Antibody Fv variants against ribonuclease P protein

The target is the ribonuclease P protein component from Bacillota.

Target sequence: MQFKNGIGLKKNQDFKNVYSKGKSHANRLLVIYVLKNKLATNRVGFSVSKKVGNSVVRNRVRRLMRESFRLNCCNICSGYDIIFISRVAAKDADYASIEKAMKSLFKKAAIEIGRSKSDAKPSKQAAH

Starting Fv, numbered sequentially along each chain: VH: QVQLVQSGAEVKKPGASVKVSCKASGYDIDDGSINWMRQAPGQGLEWMGWILVLEEFTTYADKFQGRVTFTLDTSISTAYMELSRLRSDDTAVYYCARILFVHEYFDYWGQGTLVTVSS VL: DVVMTQSPLSLPVTLGQPASISCRSSQSLLDDDGDNLVHWYLQKPGQSPQLLIYLASNRYSGVPDRFSGSGSGTDFTLKISRVEAEDVGVYYCMQTAATTITFGQGTKLEIK

Predicted starting complex, target first:
Amino acid sequence: MQFKNGIGLKKNQDFKNVYSKGKSHANRLLVIYVLKNKLATNRVGFSVSKKVGNSVVRNRVRRLMRESFRLNCCNICSGYDIIFISRVAAKDADYASIEKAMKSLFKKAAIEIGRSKSDAKPSKQAAH
Amino acid sequence: QVQLVQSGAEVKKPGASVKVSCKASGYDIDDGSINWMRQAPGQGLEWMGWILVLEEFTTYADKFQGRVTFTLDTSISTAYMELSRLRSDDTAVYYCARILFVHEYFDYWGQGTLVTVSS
Amino acid sequence: DVVMTQSPLSLPVTLGQPASISCRSSQSLLDDDGDNLVHWYLQKPGQSPQLLIYLASNRYSGVPDRFSGSGSGTDFTLKISRVEAEDVGVYYCMQTAATTITFGQGTKLEIK
Repeated sequence: MQFKNGIGLKKNQDFKNVYSKGKSHANRLLVIYVLKNKLATNRVGFSVSKKVGNSVVRNRVRRLMRESFRLNCCNICSGYDIIFISRVAAKDADYASIEKAMKSLFKKAAIEIGRSKSDAKPSKQAAH
Repeated sequence: QVQLVQSGAEVKKPGASVKVSCKASGYDIDDGSINWMRQAPGQGLEWMGWILVLEEFTTYADKFQGRVTFTLDTSISTAYMELSRLRSDDTAVYYCARILFVHEYFDYWGQGTLVTVSS
Repeated sequence: DVVMTQSPLSLPVTLGQPASISCRSSQSLLDDDGDNLVHWYLQKPGQSPQLLIYLASNRYSGVPDRFSGSGSGTDFTLKISRVEAEDVGVYYCMQTAATTITFGQGTKLEIK
């Protein structure tokens, strides 16, 4: 999958590394995992749980996430391996909802262009 | 309100298998990972691995690779750990614990399941 | 695997006195975001472990302020400013920086 300054994650080991070492953030529709890489580009993967639905529903949700990333990836810094995972609530989401959720996760993960690490919230701690 | 409730104590012979359950309540089990630890009598904690519930992605500690399997039945909010070819040094209390997506730590633990392996 | 080494392994303390537990890792636990991926747990007798400190220095909700954590990179310390009877148990440091999670050996705190 081609994006401005980015390519898709392909290898199973790369997914394992991102899940194991990456930082995660979530909202109602999506989960993001982010791990710095040593490349000049981003690499991105999209995962949809079987619990979301059948292959038609899962492919639709995957396409919505992919399209949202494609249209918004110019706003994020390079050098990250990224995985997005749809939560079950995403099965009936429209594009606008997916896009809003994804952009919120860019902010939570502090990967938007022009942000510093000091502006990012740490991983959420305990519920208050 | 959040709880992880484990199955009861088990006594096994060497060579057998054991399957410990961990039932989640008070939250959506899909919201992160279930991790498995064990603690032999008088010993420290040892991480056995984890399962990312929504992704159904497993990682096993090298020591247990090939003997342990993590599975899920999310329709009843339950994770399972099965350990095969038991030895006497597998006698331990086995714990499940969760990590939510936004955390790096275990905030809730199950009560523990004593597995005794003796001839 | 990242080796986590605690000292001391046994810590007898007089009630009301301070206590300090050291944890050293075989590699840096500092991530690229400046977070130290180390956490402290207390296991009281007969109980499951409970979280005290996360990310080296943050107290978990409900943990008394007599508990504090510090350190960076490979050297970390848990301090109890005034030990109370309820603090008895085994203390563990745990790292989440590597692909595998590892614990220190534990420090048994007892009232003498």

Every structure and binding outcome here is predicted, and none has been measured.

The first variant carries heavy F101L in CDR-H3, where the phenylalanine rests on target A26, V31 and Y33 and its backbone hydrogen-bonds to target S24. This variant probably binds about as strongly as the starting design, which remains the parent sequence. The leucine keeps only target V31, while neighbouring heavy V102 picks up a backbone bond to target S24, which may offset the lost packing.

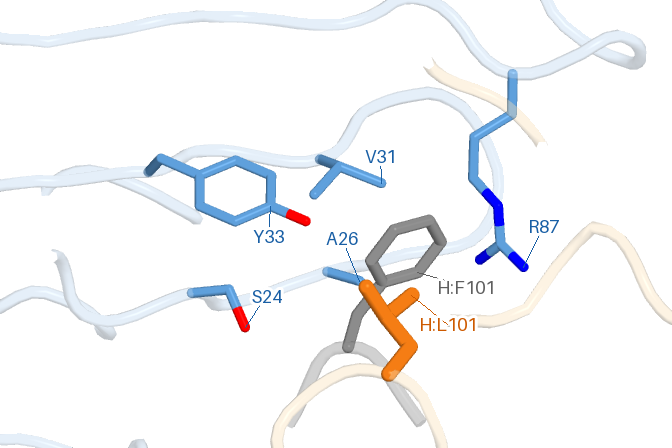
Heavy F101L, with the old side chain in gray, the new one in orange, and target S24, A26, V31 and Y33 in blue. Only one of the repeated predictions is pictured each time, with dashes for its possible hydrogen bonds; only those that persist from model to model count as bonds in the text.

Heavy F57L replaces a CDR-H2 ring that lies against target K16 and Y19. The prediction: a worse binder than the parent sequence. The variant cannot be placed on the target reliably, so its contacts are unknown, but leucine may cover this helical surface less well than a flat ring.

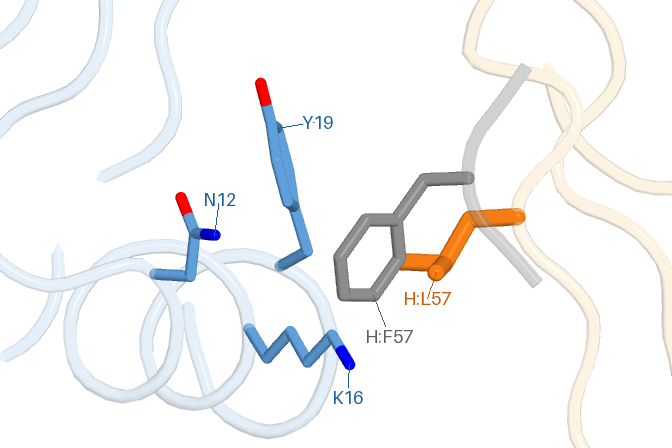
Heavy F57L with target N12, K16 and Y19.

Heavy E55I changes a CDR-H2 glutamate that touches target Y19 and I85 and hydrogen-bonds to target Y33. The variant is predicted to be a far stronger hit and becomes the parent sequence. Isoleucine gives up the hydrogen bond, keeps target Y19 and I85 and adds S47, while heavy L52 now reaches target Y33. Burying a carboxylate in this largely nonpolar patch probably costs more than its hydrogen bond returns.

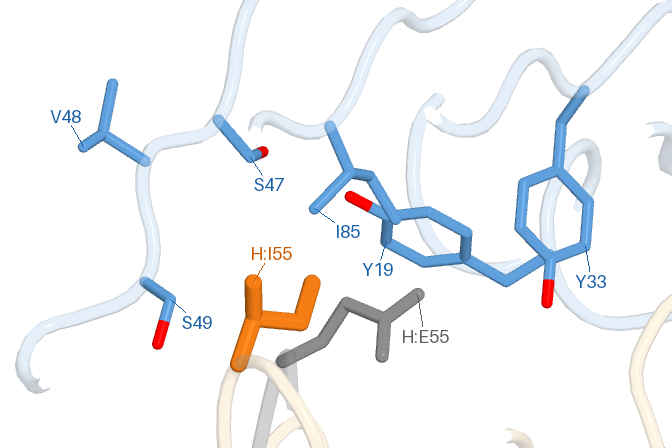
Heavy E55I among target Y19, Y33, S47, S49 and I85.

Heavy L52A and heavy Y105L come together. In CDR-H2, L52 sits against target Y19 and Y33, while Y105 in CDR-H3 only grazes target A127. The pair is predicted to hinder binding severely. Neither new residue holds a steady contact, the binder shifts, and heavy L54 loses its backbone bond to target S49. A gap left by the small alanine is a plausible cause, though the two edits are not separated.

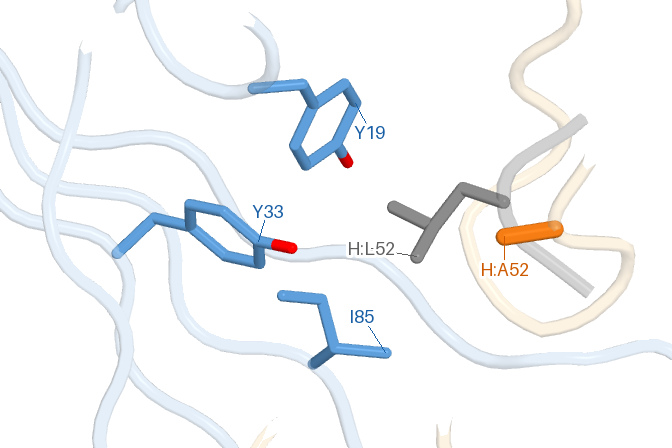
Heavy L52A with target Y19, Y33 and I85.

Heavy F57R puts a charged side chain in place of the ring, which in the current parent sequence touches target N12, F15, K16 and Y19. Modelled binding comes out much weaker. Arginine hydrogen-bonds to the side chain and backbone of target N12 and stays on Y19, but leaves F15 and K16. In this background, the polar bonds apparently do not repay the lost packing.

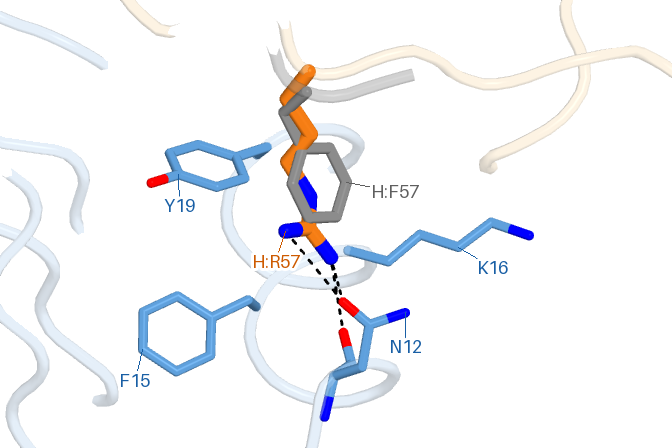
Heavy F57R with target N12, F15, K16 and Y19.

Heavy W50L shrinks a CDR-H2 tryptophan that leans on target Y19. With this edit in the binder, predicted affinity falls. Leucine makes no lasting target contact, and heavy F57 loses target N12 and F15. The large indole probably both reaches the tyrosine and helps position the nearby phenylalanine.

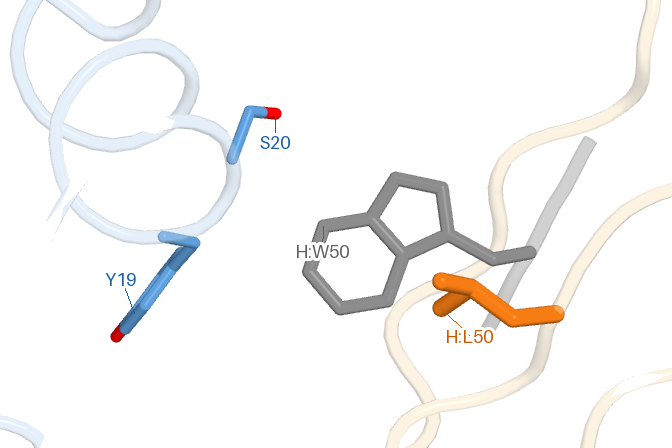
Heavy W50L beside target Y19 and S20.

Heavy F57H is paired with light D31E. The phenylalanine covers target N12, F15, K16 and Y19, and the CDR-L1 aspartate forms a salt bridge with target K23. This variant probably binds much less strongly than the parent sequence. Histidine keeps only target K16 and Y19, and the longer glutamate loses the salt bridge, although light D32 gains one with target K36. Either the smaller, more polar ring or the displaced charge could be responsible.

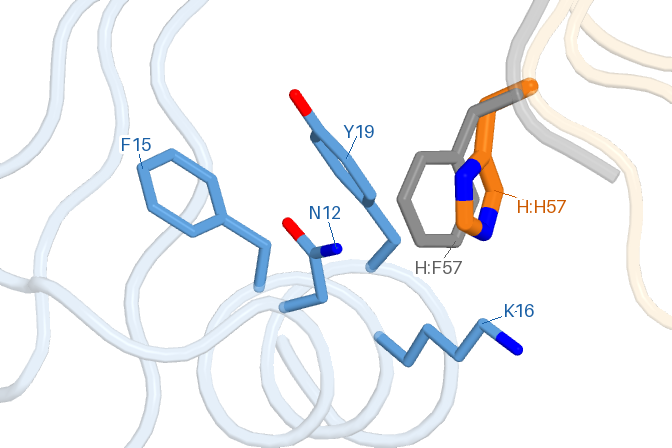
Heavy F57H with target N12, F15, K16 and Y19.

Heavy E104S in CDR-H3 and light Y60F in CDR-L2 alter two peripheral residues: the glutamate skims target G22 and K23, and the tyrosine skims target A127. The prediction: essentially no change in binding, so neither edit is kept. Serine meets K124 and Q125 in the target's tail and bonds to the Q125 backbone, while phenylalanine has no steady partner. Contacts with a possibly mobile chain end may be worth little.

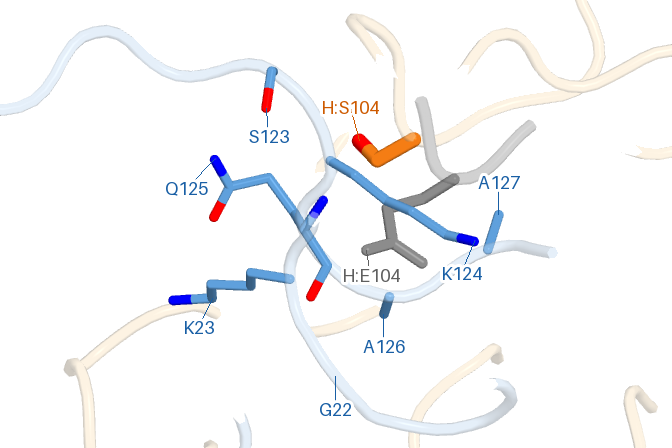
Heavy E104S with target G22, K23 and S123 through A127.

Heavy E104K reverses the charge of that same glutamate beside target G22 and K23. The variant is a stronger predicted hit and becomes the parent sequence. Lysine hydrogen-bonds to the backbone of target S20 and G22. Its long side chain can probably offer an amine to carbonyls exposed at the end of the target helix, which glutamate cannot donate to and serine may be too short to reach.

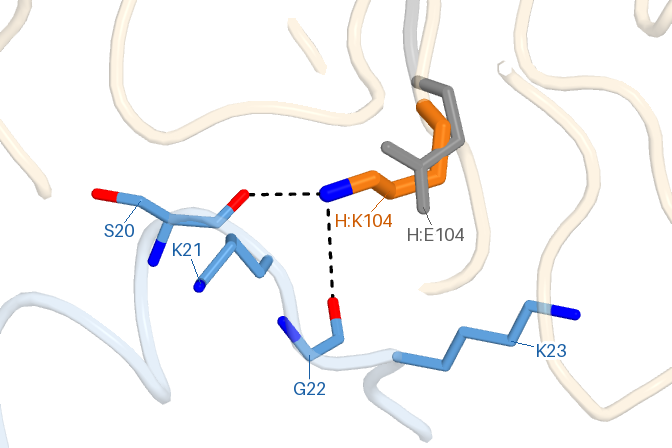
Heavy E104K with target S20, K21, G22 and K23.

Heavy S33T in CDR-H1 comes with heavy V102G in CDR-H3. The serine has no consistent target contact, and the valine bonds through its backbone to target S24. Together the edits are predicted to help binding, and both enter the parent sequence. Glycine keeps the backbone bonds, threonine remains out of contact, and heavy I55 gains target S49. The contacts do not clearly explain the gain. The loops may settle more comfortably, but neither edit can be credited alone.

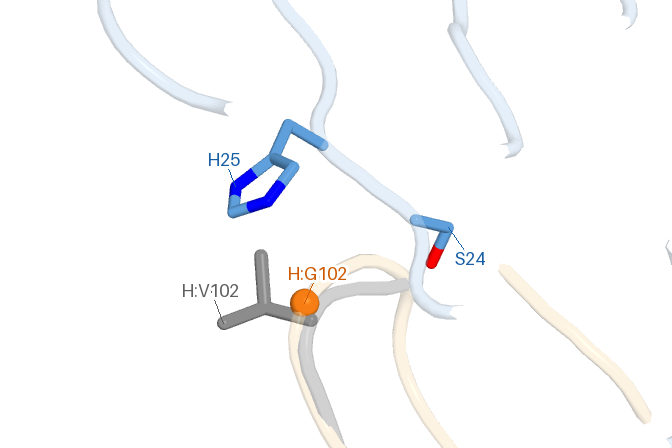
Heavy V102G beside target S24 and H25.

Heavy T59I changes a CDR-H2 threonine resting on target K16. Computed binding comes out about equal to that of the parent sequence, which is retained. Isoleucine touches the same lysine, and light T99 gains a hydrogen bond to target S20. Either branched side chain seems adequate, with or without a hydroxyl.

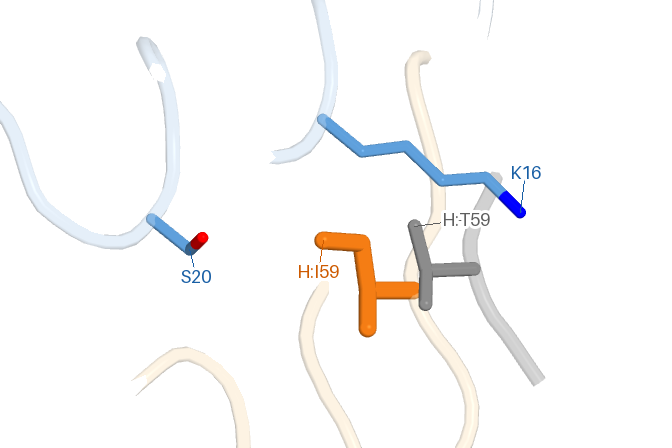
Heavy T59I with target K16 and S20.

Heavy L52I moves the branch point of the side chain lying against target Y19 and Y33. Predicted affinity holds, and the parent sequence keeps its leucine. Isoleucine retains target Y19 but loses Y33, suggesting that nonpolar bulk against the first tyrosine matters more than exact shape.

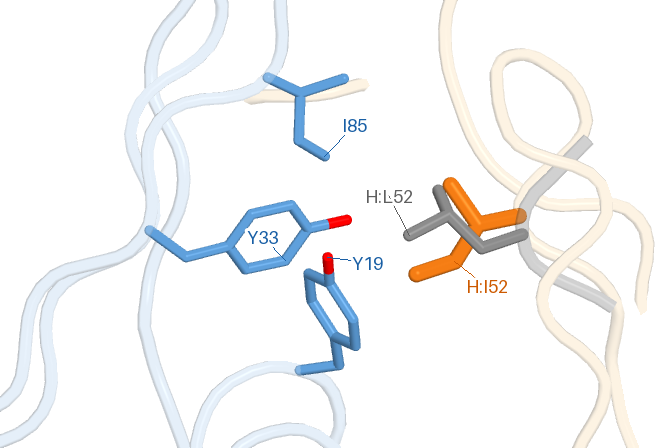
Heavy L52I with target Y19, Y33 and I85.

Light D31W replaces the aspartate salt-bridged to target K23 with a large aromatic residue. This variant probably binds as strongly as the parent sequence and is not carried forward. Tryptophan lies along target G22 and K23 and hydrogen-bonds to the K21 backbone, while heavy K104 also meets target K23. These contacts may compensate for the salt bridge, especially as light D33 and D35 still pair with that lysine.

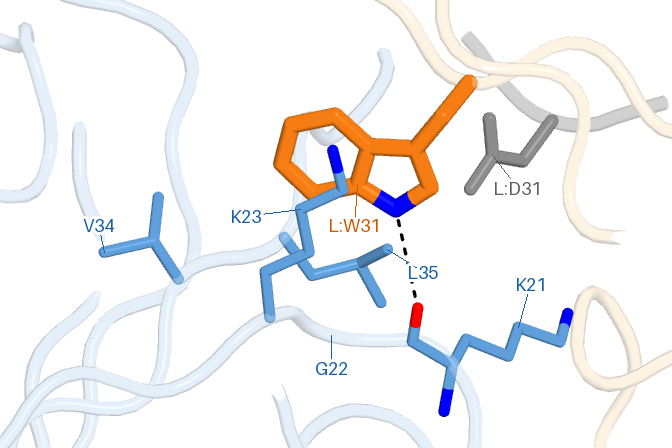
Light D31W with target K21, G22, K23, V34 and L35.

Heavy F57R returns, now in a parent sequence that also carries heavy S33T, V102G and E104K. The ring again starts on target N12, F15, K16 and Y19. The prediction: no real change in binding, and the phenylalanine stays. As before, arginine hydrogen-bonds to target N12 and lies on Y19, and here heavy T59 loses target K16. These contacts do not explain why the earlier large penalty disappears. The improved interface may simply depend less on this position.

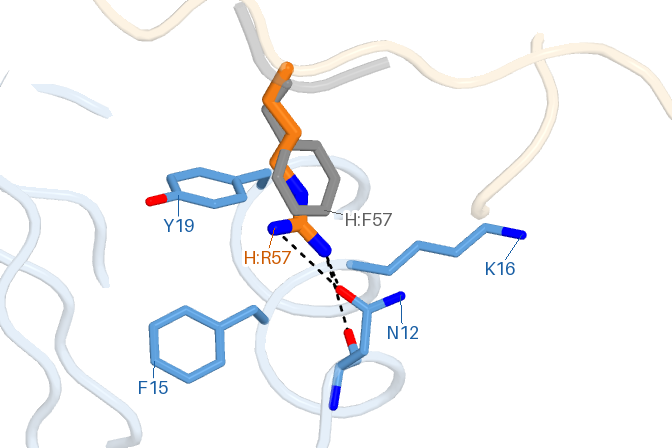
Heavy F57R in the updated parent sequence, with target N12, F15, K16 and Y19.

Heavy F57Y adds a hydroxyl to the same ring on the target helix. The variant is predicted to be a comparable hit, leaving the parent sequence unchanged. Tyrosine keeps only target Y19, while heavy I55 loses target S49 and heavy T59 loses target K16. This again suggests that the current background tolerates reduced packing here.

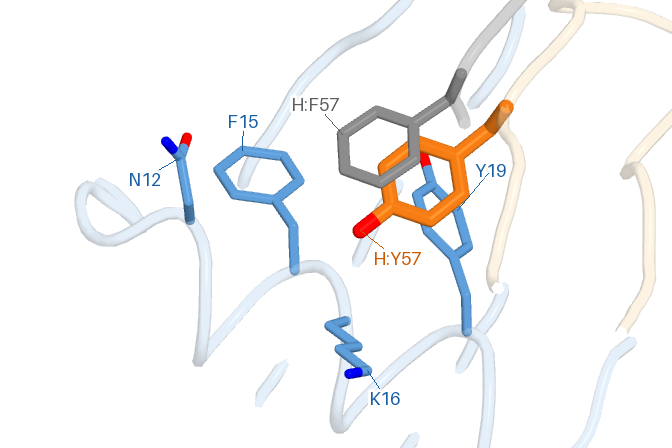
Heavy F57Y with target N12, F15, K16 and Y19.

Heavy F101Y adds a hydroxyl to the CDR-H3 ring seated on target strand residues A26, V31 and Y33. The edit is modelled as binding-neutral and is not kept. Tyrosine preserves those contacts and also touches target S24. The site appears to have room for the hydroxyl without rewarding it.

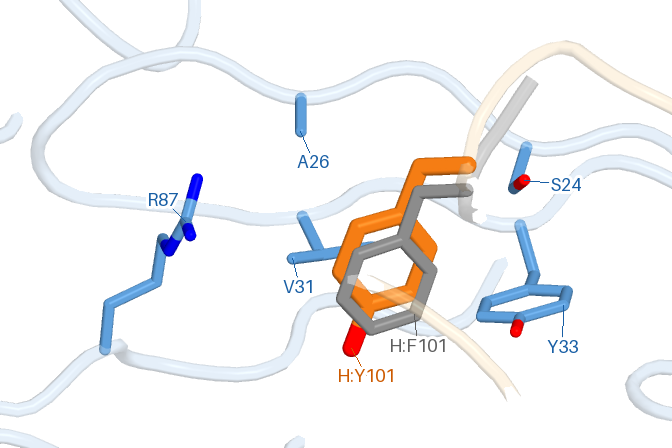
Heavy F101Y with target S24, A26, V31 and Y33.

Light A98Y and light T99S change adjacent CDR-L3 residues. The alanine just brushes target S20 and K21, and the threonine rests on target S20. Predicted binding comes out about level with the parent sequence, so neither edit is adopted. Both new residues make only glancing contact with target S20 and K21, and the serine with N17 too. This loop probably lies at the rim, where side-chain size matters little.

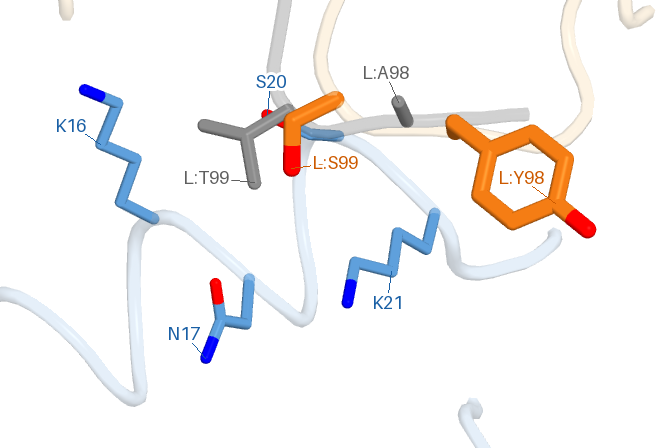
Light A98Y and T99S with target K16, N17, S20 and K21.

The best design overall carries heavy S33T, E55I, V102G and E104K with an unchanged light chain. It is predicted to bind far better than the starting Fv, and its interface is modelled with confidence.

Final Fv: VH: QVQLVQSGAEVKKPGASVKVSCKASGYDIDDGTINWMRQAPGQGLEWMGWILVLIEFTTYADKFQGRVTFTLDTSISTAYMELSRLRSDDTAVYYCARILFGHKYFDYWGQGTLVTVSS VL: DVVMTQSPLSLPVTLGQPASISCRSSQSLLDDDGDNLVHWYLQKPGQSPQLLIYLASNRYSGVPDRFSGSGSGTDFTLKISRVEAEDVGVYYCMQTAATTITFGQGTKLEIK

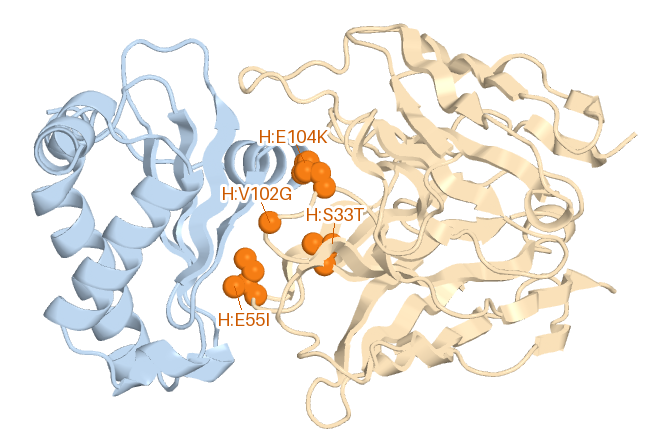
The final complex, with the target in pale blue, the binder in pale orange and the side chains that differ from the start as orange spheres.

The predictions favor a nonpolar CDR-H2 cluster around target Y19, Y33 and I85. That means a large ring at heavy 50, leucine or isoleucine at heavy 52 and, above all, isoleucine rather than glutamate at heavy 55. Heavy L54 extends the cluster to target S49 and R87. Phenylalanine is the most dependable choice at heavy 57: tyrosine and arginine match it in the final background, but leucine and arginine fare worse in earlier ones.

In CDR-H3, the predictions accept phenylalanine, tyrosine or leucine at heavy 101 against target V31. They favor lysine at heavy 104, reaching the backbone of target S20 and G22, and the combination of threonine at heavy 33 with glycine at heavy 102, whose backbone pairs with target S24. Around this core, acidic residues meet the target's positive charges: heavy D30 with target K51, heavy D31 with target R87, and light D31, D33 and D35 with target K23. Of these only light D31 is varied, and it tolerates tryptophan. Heavy 59 and light 98 and 99 also accept the edits tried.

The predictions argue against a charge buried at heavy 55 and against shrinking heavy W50. Alanine at heavy 52 and histidine at heavy 57 are also best avoided, although each is tested only alongside another edit.